Student: The target is an ATP-grasp domain protein from Haloferacales, related to alpha-L-glutamate ligases. Its sequence, possibly just one domain, is: MRHGFTSRAGALFGVEPGEWDRYLSEYLVSEFVRQADYADRLFPDAVNTLRVVTLNDDADGPFVAGAVHRVGTAASAPVDNWSRGGLSVEIAGDGTLSDGARWSSAGELRWFDAHPDTGDPLAGVEMPGWPAVRERILWMAAALPSLPHIGWDVVLTDEGDGENDPGFVVIERNSHPGVETLQVHRPLLDDPRVRRFYERHGHA

The starting antibody Fv, numbered sequentially along each chain, is: VH: EVQLVESGGGLVQPGGSLRLSCAASGFTLSDYWMHWVRQAPGKGLEWVAKITLDNDKTYYADSVKGRFTISADTSKNTAYLQMNSLRAEDTAVYYCSRGLSPRYSRALGYWGQGTLVTVSS VL: DIQMTQSPSSLSASVGDRVTITCRASQDINNLLAWYQQKPGKAPKLLIYSAKKLQSGVPSRFSGSRSGTDFTLTISSLQPEDFATYYCQQGYSASSFTFGQGTKVEIK

Modelled complex:
Amino acid sequence: MRHGFTSRAGALFGVEPGEWDRYLSEYLVSEFVRQADYADRLFPDAVNTLRVVTLNDDADGPFVAGAVHRVGTAASAPVDNWSRGGLSVEIAGDGTLSDGARWSSAGELRWFDAHPDTGDPLAGVEMPGWPAVRERILWMAAALPSLPHIGWDVVLTDEGDGENDPGFVVIERNSHPGVETLQVHRPLLDDPRVRRFYERHGHA
Amino acid sequence: EVQLVESGGGLVQPGGSLRLSCAASGFTLSDYWMHWVRQAPGKGLEWVAKITLDNDKTYYADSVKGRFTISADTSKNTAYLQMNSLRAEDTAVYYCSRGLSPRYSRALGYWGQGTLVTVSS
Amino acid sequence: DIQMTQSPSSLSASVGDRVTITCRASQDINNLLAWYQQKPGKAPKLLIYSAKKLQSGVPSRFSGSRSGTDFTLTISSLQPEDFATYYCQQGYSASSFTFGQGTKVEIK
């Protein structure tokens, strides 16, 4: 069915250490996980992942601080990485997608209401299954109280129609995720819940 | 408050030209998508053109492509529709409209009062 | 172009009636559908966006729903000010936004 995998492997034969996560993640996800048709329509030549950041406030429990859909482009293929020319698309709290941000070759941010290569709309699109994904990720965050700050990397799948099949797989969890792809859309501290979390847990 | 005021409509002969203006207030034009929509007398709504100022892309309905040009002057907070080679079927009330949200919607949230264009010999 | 087939083209109803208007897209448009109300001599007014979301200031008797490529506008209890023409509109295509032909709601 589905199989998630964290790629922290050592040196790969013939691949520089700085490229390991890219090559290993792309290979392993391709071998074990088929992304949902929705994600494949956005861009078929990369696995298009979600980055979801959860914070767990002891008083109020876990919440989603921000979420983005990373979407590959012709420039970034076969990966979706923003640093390689992929798009960062914000997922609003109700699952609505924003326009996509990309670095230009001139070092400026460019914004796209539709995918620059496929033409599929981005801005305003309802991401399929977001409430179920959000609910399940928050459930998992609540089960990990020693990790109050988690960056989840997720691939949507088409297989989730049962209680034991959530329609996505987690491919990585990070305790100190980079937040640049989220903050291009809005500063995280604009959310009062995020401010309260950092006031209570210090300077994480 | 958001306001859109169209002007520049009038009577013009077939083959003529006309330029419509949409003066915007209560928001910064470059932060939004701007549209023109028309309605022939007694008929339904027809989308005409869109400009996305963030990446300078323009889009047109097939019925006006090559004849109409949407543009904007951000220093005047004003959008324009240049209409050339006008035909009788271009007779309509022309509305300008602003997108509802700067980033999250493709709906037409705010509308001007419209300006009438009549193409008749 | 994406065709938007709206039905009925007109209907007659009484104050208090439940009114349903449908719009069918010729292809998948995700949730990128809006509903507008237009009264004679006035500009259109946005009611519903993203298929189901109520625009600010619109009464809660208006609602939208989606089933695949079929979209529905419902007025749960028609009021005198609701006699107007209603349009659906797809915003899926970057190069063509298409309206349905309209539904005129008249007093019976």

Where is the site?

Tutor: Mainly on the target's loops from Asp94 to Asp99 and Asp113 to Glu126, with the strand residue Trp111 and helical residues such as Arg41 and His185. Every structure and outcome here is computed, not measured.

Student: The first step mutates VH arginine 103 to alanine and VL asparagine 30 to leucine. What changes?

Tutor: Arg103 forms salt bridges with the target's Glu90 and Asp99, and Asn30 hydrogen-bonds to its Glu126 backbone. The pair is expected to reduce affinity sharply, so the start remains the template. No reliable pose emerges. Losing the positive charge may matter, but the mutations cannot be separated.

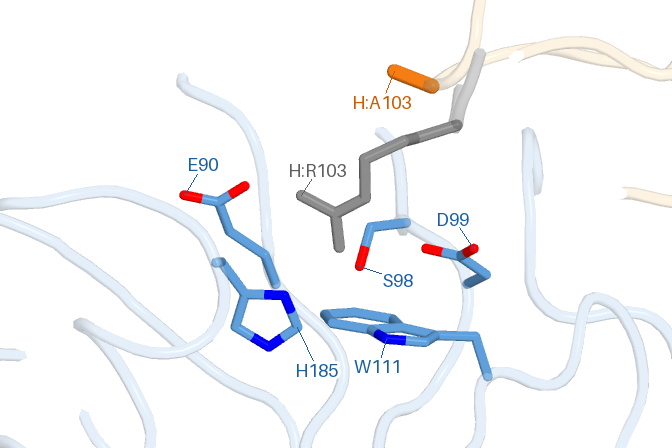
VH arginine 103 to alanine, overlaid on the earlier pose near Glu90 and Asp99, with the old side chain gray, the new orange and target residues blue. In every panel, a dashed line is a polar contact in that particular model; the text goes by what most predictions agree on, which may be fewer bonds.

Student: What about VH proline 102 to lysine with VL aspartate 28 to glutamate?

Tutor: Pro102 has no stable contact, and Asp28 grazes the target's Arg41. Affinity is expected to rise, and both mutations enter the template. Lys102 only brushes the target's Asp99 and Glu28 holds nothing, so the contacts leave the gain unexplained.

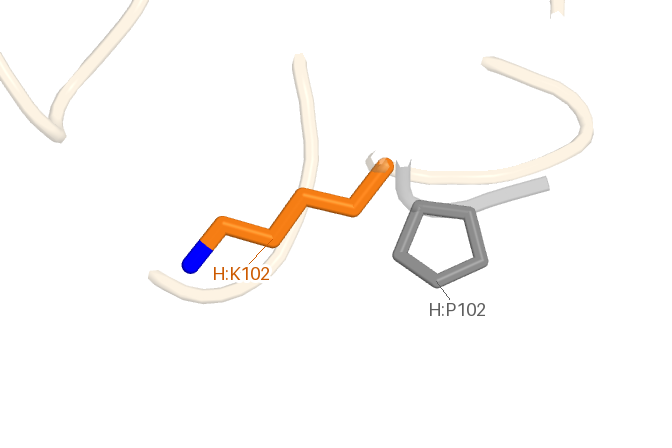
VH proline 102 to lysine, with no target residue close enough to draw.

Student: And VH aspartate 54 to asparagine, arginine 103 to lysine and tyrosine 104 to phenylalanine, plus VL leucine 32 to phenylalanine?

Tutor: On the target, Asp54 rests against Trp111, Arg103 pairs with Glu90 and Asp99, Tyr104 bonds to Glu90 and covers Ala92 and Thr96 to Ser98, and Leu32 meets Pro121, Gly124 and Val125. A large drop in affinity is expected. The pose shifts and all three VH positions lose contact, while Phe32 keeps leucine's partners, suggesting the trouble lies in VH.

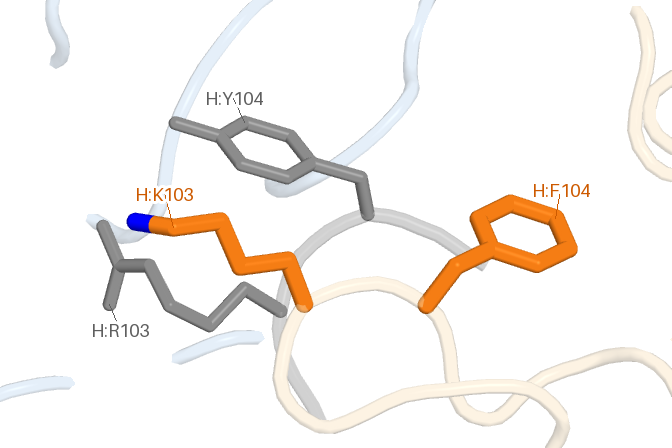
VH arginine 103 to lysine and tyrosine 104 to phenylalanine, with no target residue near enough to show.

Student: How about VH lysine 57 to glutamate with tyrosine 104 to phenylalanine?

Tutor: Lys57 has no lasting contact, and Tyr104 sits as before. This is expected to reduce affinity greatly. Phe104 moves to the target's Ala123 and Gly124, and salt bridges to its Glu90 and Asp113 disappear. Adding negative charge near an acidic surface might contribute.

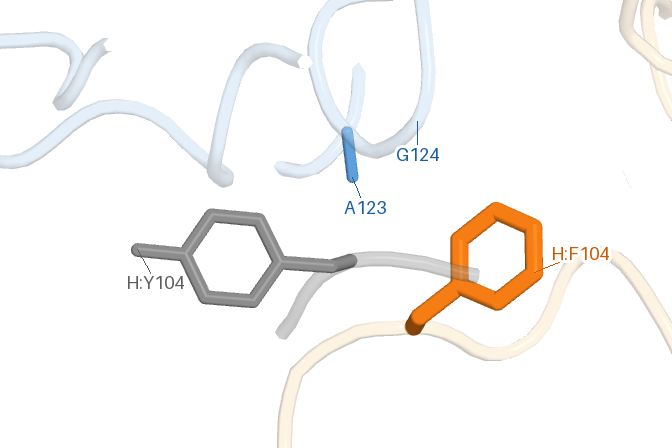
VH tyrosine 104 to phenylalanine, beside the target's Ala123 and Gly124.

Student: Suppose VH tyrosine 104 to phenylalanine comes with VL glutamate 28 to aspartate, asparagine 30 to tryptophan and glycine 91 to serine?

Tutor: Tyr104 and Asn30 bond to the target's Glu90 and Glu126 respectively; Glu28 and Gly91 hold nothing. The combination is expected to enhance affinity and becomes the template. Trp30 spreads over the target's Tyr38, Arg41, Leu42, Pro121 and Val125, Asp28 forms a salt bridge with Arg41, and Phe104 occupies tyrosine's place. Ser91 makes no contact. The added burial and charge pairing plausibly help, though neither is isolated.

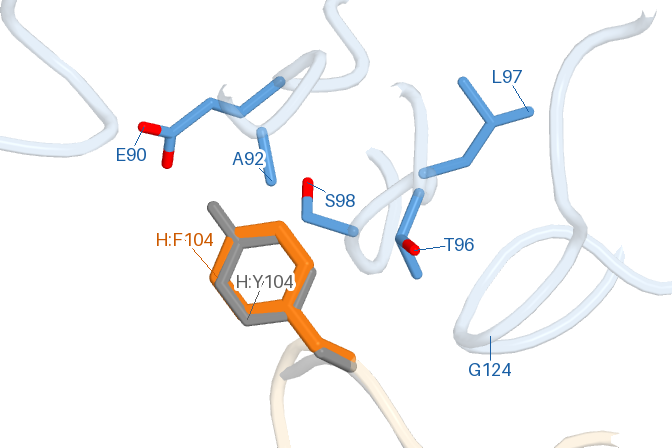
VH tyrosine 104 to phenylalanine, among the target's Glu90, Ala92 and Thr96 to Ser98.

Student: What does VH phenylalanine 104 to valine do alone?

Tutor: The ring lies against the target's Glu90, Ala92 and Thr96 to Ser98. Expected affinity falls steeply. Valine reaches only the target's Ala123, probably being too small to replace the ring.

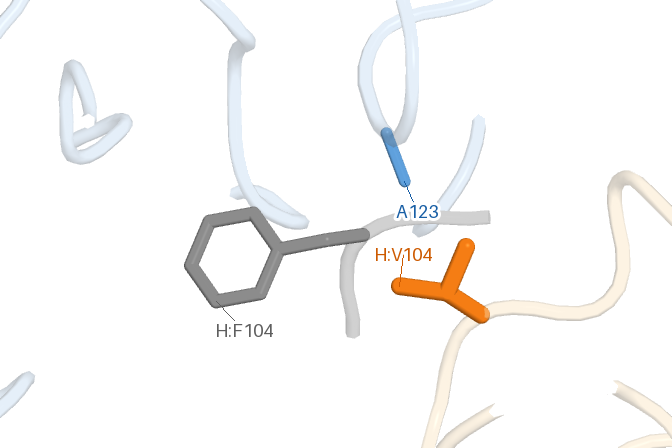
VH phenylalanine 104 to valine, next to the target's Ala123.

Student: And VH phenylalanine 104 to leucine with VL aspartate 28 to glycine?

Tutor: Phe104 covers that same patch, and Asp28 pairs with the target's Arg41. Together they are expected to reduce affinity severely. Leucine retains only Ala92 and Ser98, and glycine loses Arg41; either loss could be responsible.

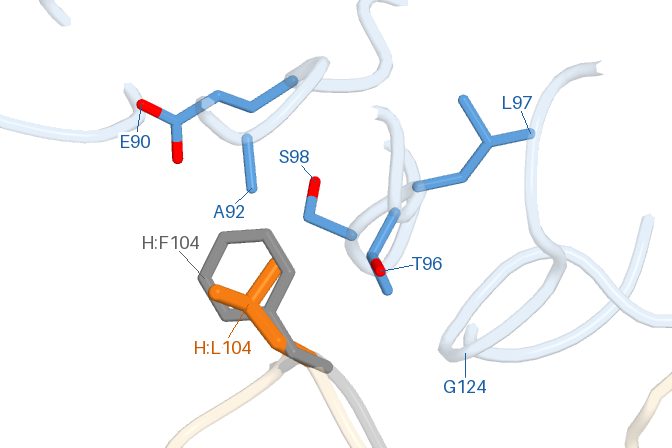
VH phenylalanine 104 to leucine, near the target's Ala92 and Ser98.

Student: What about VL tyrosine 92 to phenylalanine?

Tutor: Tyr92 hydrogen-bonds to the target's Arg41 and Asp120, and leans on Arg41 and Pro121. The mutation is expected to reduce affinity. The ring still packs but both bonds vanish, which points to the hydroxyl.

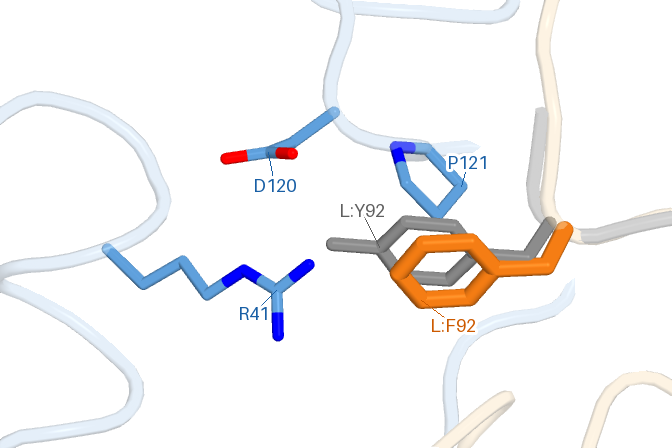
VL tyrosine 92 to phenylalanine, with the target's Arg41, Asp120 and Pro121.

Student: Take VH asparagine 55 to leucine, phenylalanine 104 to valine and serine 105 to aspartate, with VL aspartate 28 to serine.

Tutor: On the target, Asn55 bonds to Arg110 and Trp111, Phe104 covers its patch, Ser105 skims Gly124, and Asp28 holds Arg41. Much lower affinity is expected. Leu55 meets Trp111, Ser28 hardly reaches Arg41, and Asp105 faces the like-charged Asp113. Val104 again touches only Ala123 and could account for the drop by itself.

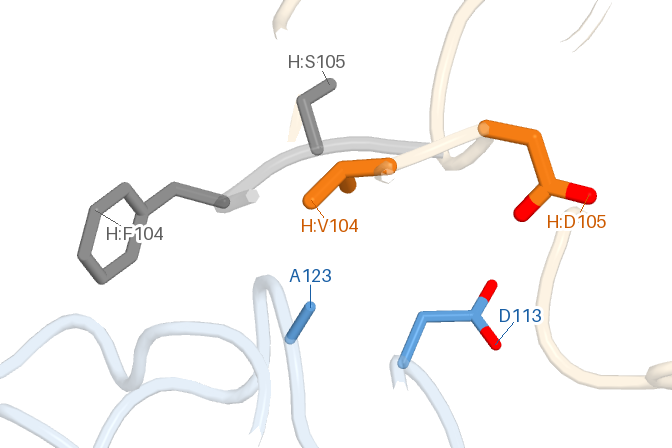
VH phenylalanine 104 to valine and serine 105 to aspartate, near the target's Ala123 and Asp113.

Student: And VH serine 105 to glutamine?

Tutor: Ser105 only skims the target's Gly124. This step is expected to enhance affinity and joins the template. Gln105 has no stable contact, but Phe104 moves onto the target's Ala123 and Gly124, and Arg103 trades Glu90 for packing against Asp99 and Trp111. Similar shifts accompany earlier losses, so the cause is unclear.

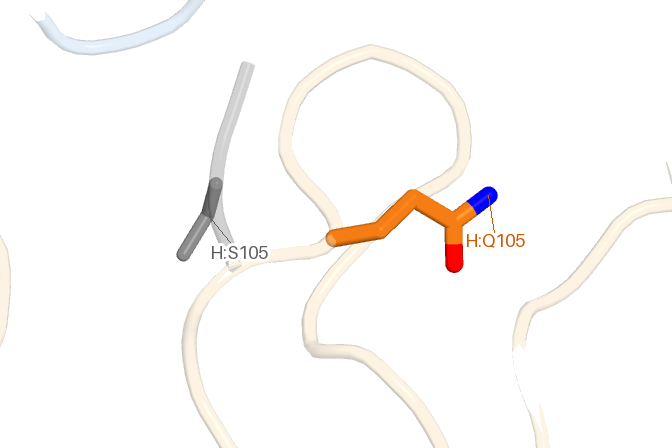
VH serine 105 to glutamine, with no target residue in drawing range.

Student: How does VH phenylalanine 104 to histidine fare?

Tutor: Phe104 now rests on the target's Ala123 and Gly124. A reduction in affinity is expected. Histidine merely grazes Thr96 and Gly124, and VH Arg103 loses its bridge to Asp99. A smaller, more polar ring probably packs less well.

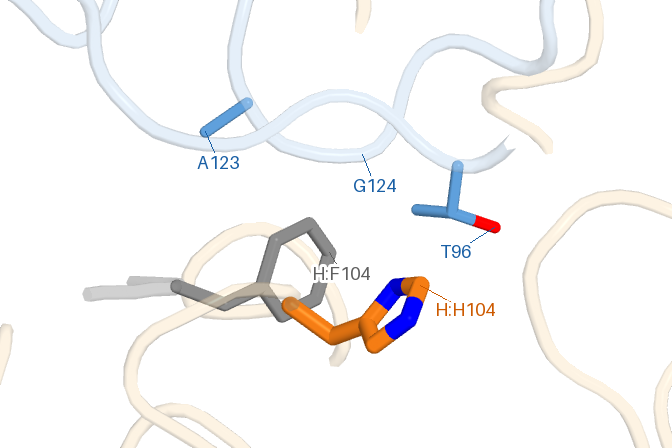
VH phenylalanine 104 to histidine, near the target's Thr96, Ala123 and Gly124.

Student: What of VH arginine 103 to lysine with VL tyrosine 92 to arginine?

Tutor: Arg103 engages the target's Ser98, Asp99, Trp111 and His185; Tyr92 bonds to its Arg41 and Asp120. These mutations are expected to reduce affinity. Arg92 gains a salt bridge with Asp120 but loses Arg41, and Lys103 only brushes Asp99 and Ala123. Lysine seemingly cannot match arginine's several hydrogen bonds.

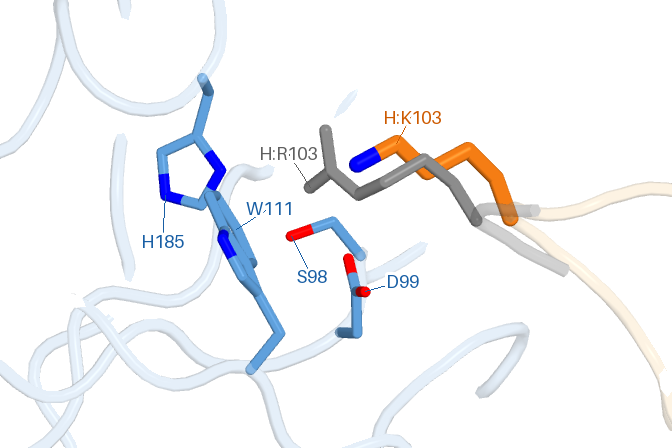
VH arginine 103 to lysine, among the target's Ser98, Asp99, Trp111 and His185.

Student: And VH arginine 103 to lysine with arginine 106 to proline?

Tutor: Arg103 has those same partners, while Arg106 pairs with the target's Asp113 and lies against Pro121. Affinity is expected to plummet. No dependable pose forms; proline removes a charge and may also distort CDR-H3.

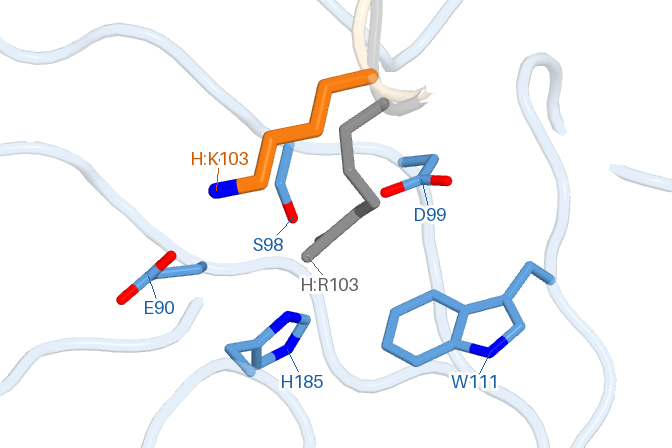
VH arginine 103 to lysine, overlaid on the earlier pose near the target's Ser98, Asp99 and His185.

Student: What about VH asparagine 55 to serine and phenylalanine 104 to threonine, with VL tryptophan 30 to asparagine and phenylalanine 97 to tyrosine?

Tutor: Asn55 and Phe97 lack stable contacts. Phe104 touches the target's Ala123 and Gly124, and Trp30 covers its Tyr38, Arg41 and Val125 and bonds to Asp120. This is expected to reduce affinity substantially. Asn30 bonds only to the Glu126 backbone, Thr104 meets Ser98 and Gly124, and the other two add little. Losing two large rings is a likely cause.

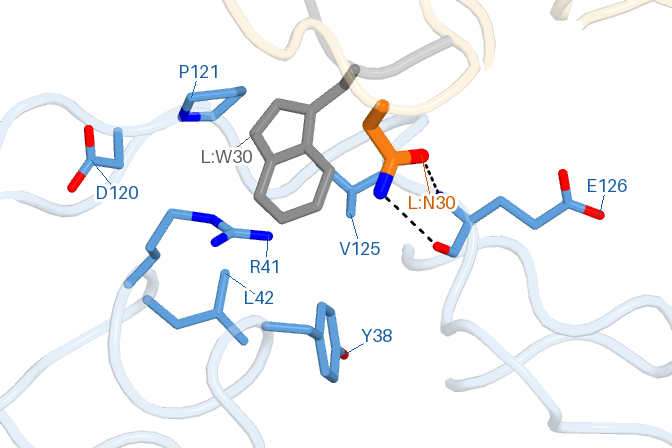
VL tryptophan 30 to asparagine, near the target's Tyr38, Arg41, Val125 and Glu126.

Student: Which design is best overall?

Tutor: The template with VH Lys102, Phe104 and Gln105 and VL Trp30 and Ser91, expected to bind far more tightly than the start: VH: EVQLVESGGGLVQPGGSLRLSCAASGFTLSDYWMHWVRQAPGKGLEWVAKITLDNDKTYYADSVKGRFTISADTSKNTAYLQMNSLRAEDTAVYYCSRGLSKRFQRALGYWGQGTLVTVSS VL: DIQMTQSPSSLSASVGDRVTITCRASQDIWNLLAWYQQKPGKAPKLLIYSAKKLQSGVPSRFSGSRSGTDFTLTISSLQPEDFATYYCQQSYSASSFTFGQGTKVEIK

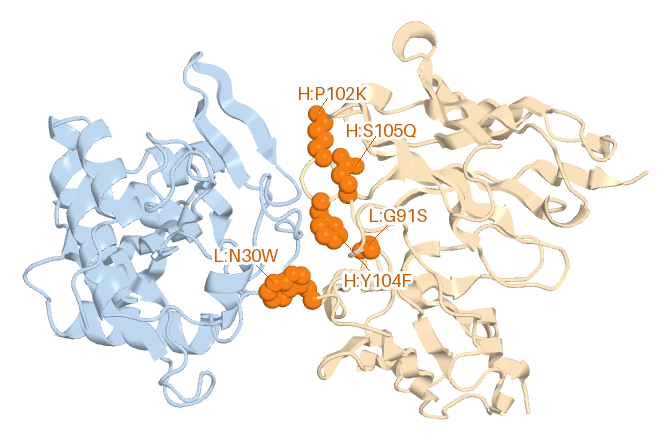
The final complex, with the target pale blue, the binder pale orange and side chains that differ from the start as orange spheres.

Student: So what does this target want?

Tutor: The predictions favor arginines at VH 103 and 106, facing the target's Asp99 and Asp113, and a large aromatic ring at VH 104. In VL, they favor Trp30 over the target's Tyr38 and Val125, with Asp28 and the Tyr92 hydroxyl engaging its Arg41. They argue against smaller side chains at VH 104 and against removing that hydroxyl. Replacing either arginine or adding acidic residues to VH also looks unfavorable, though that evidence comes only from combined mutations.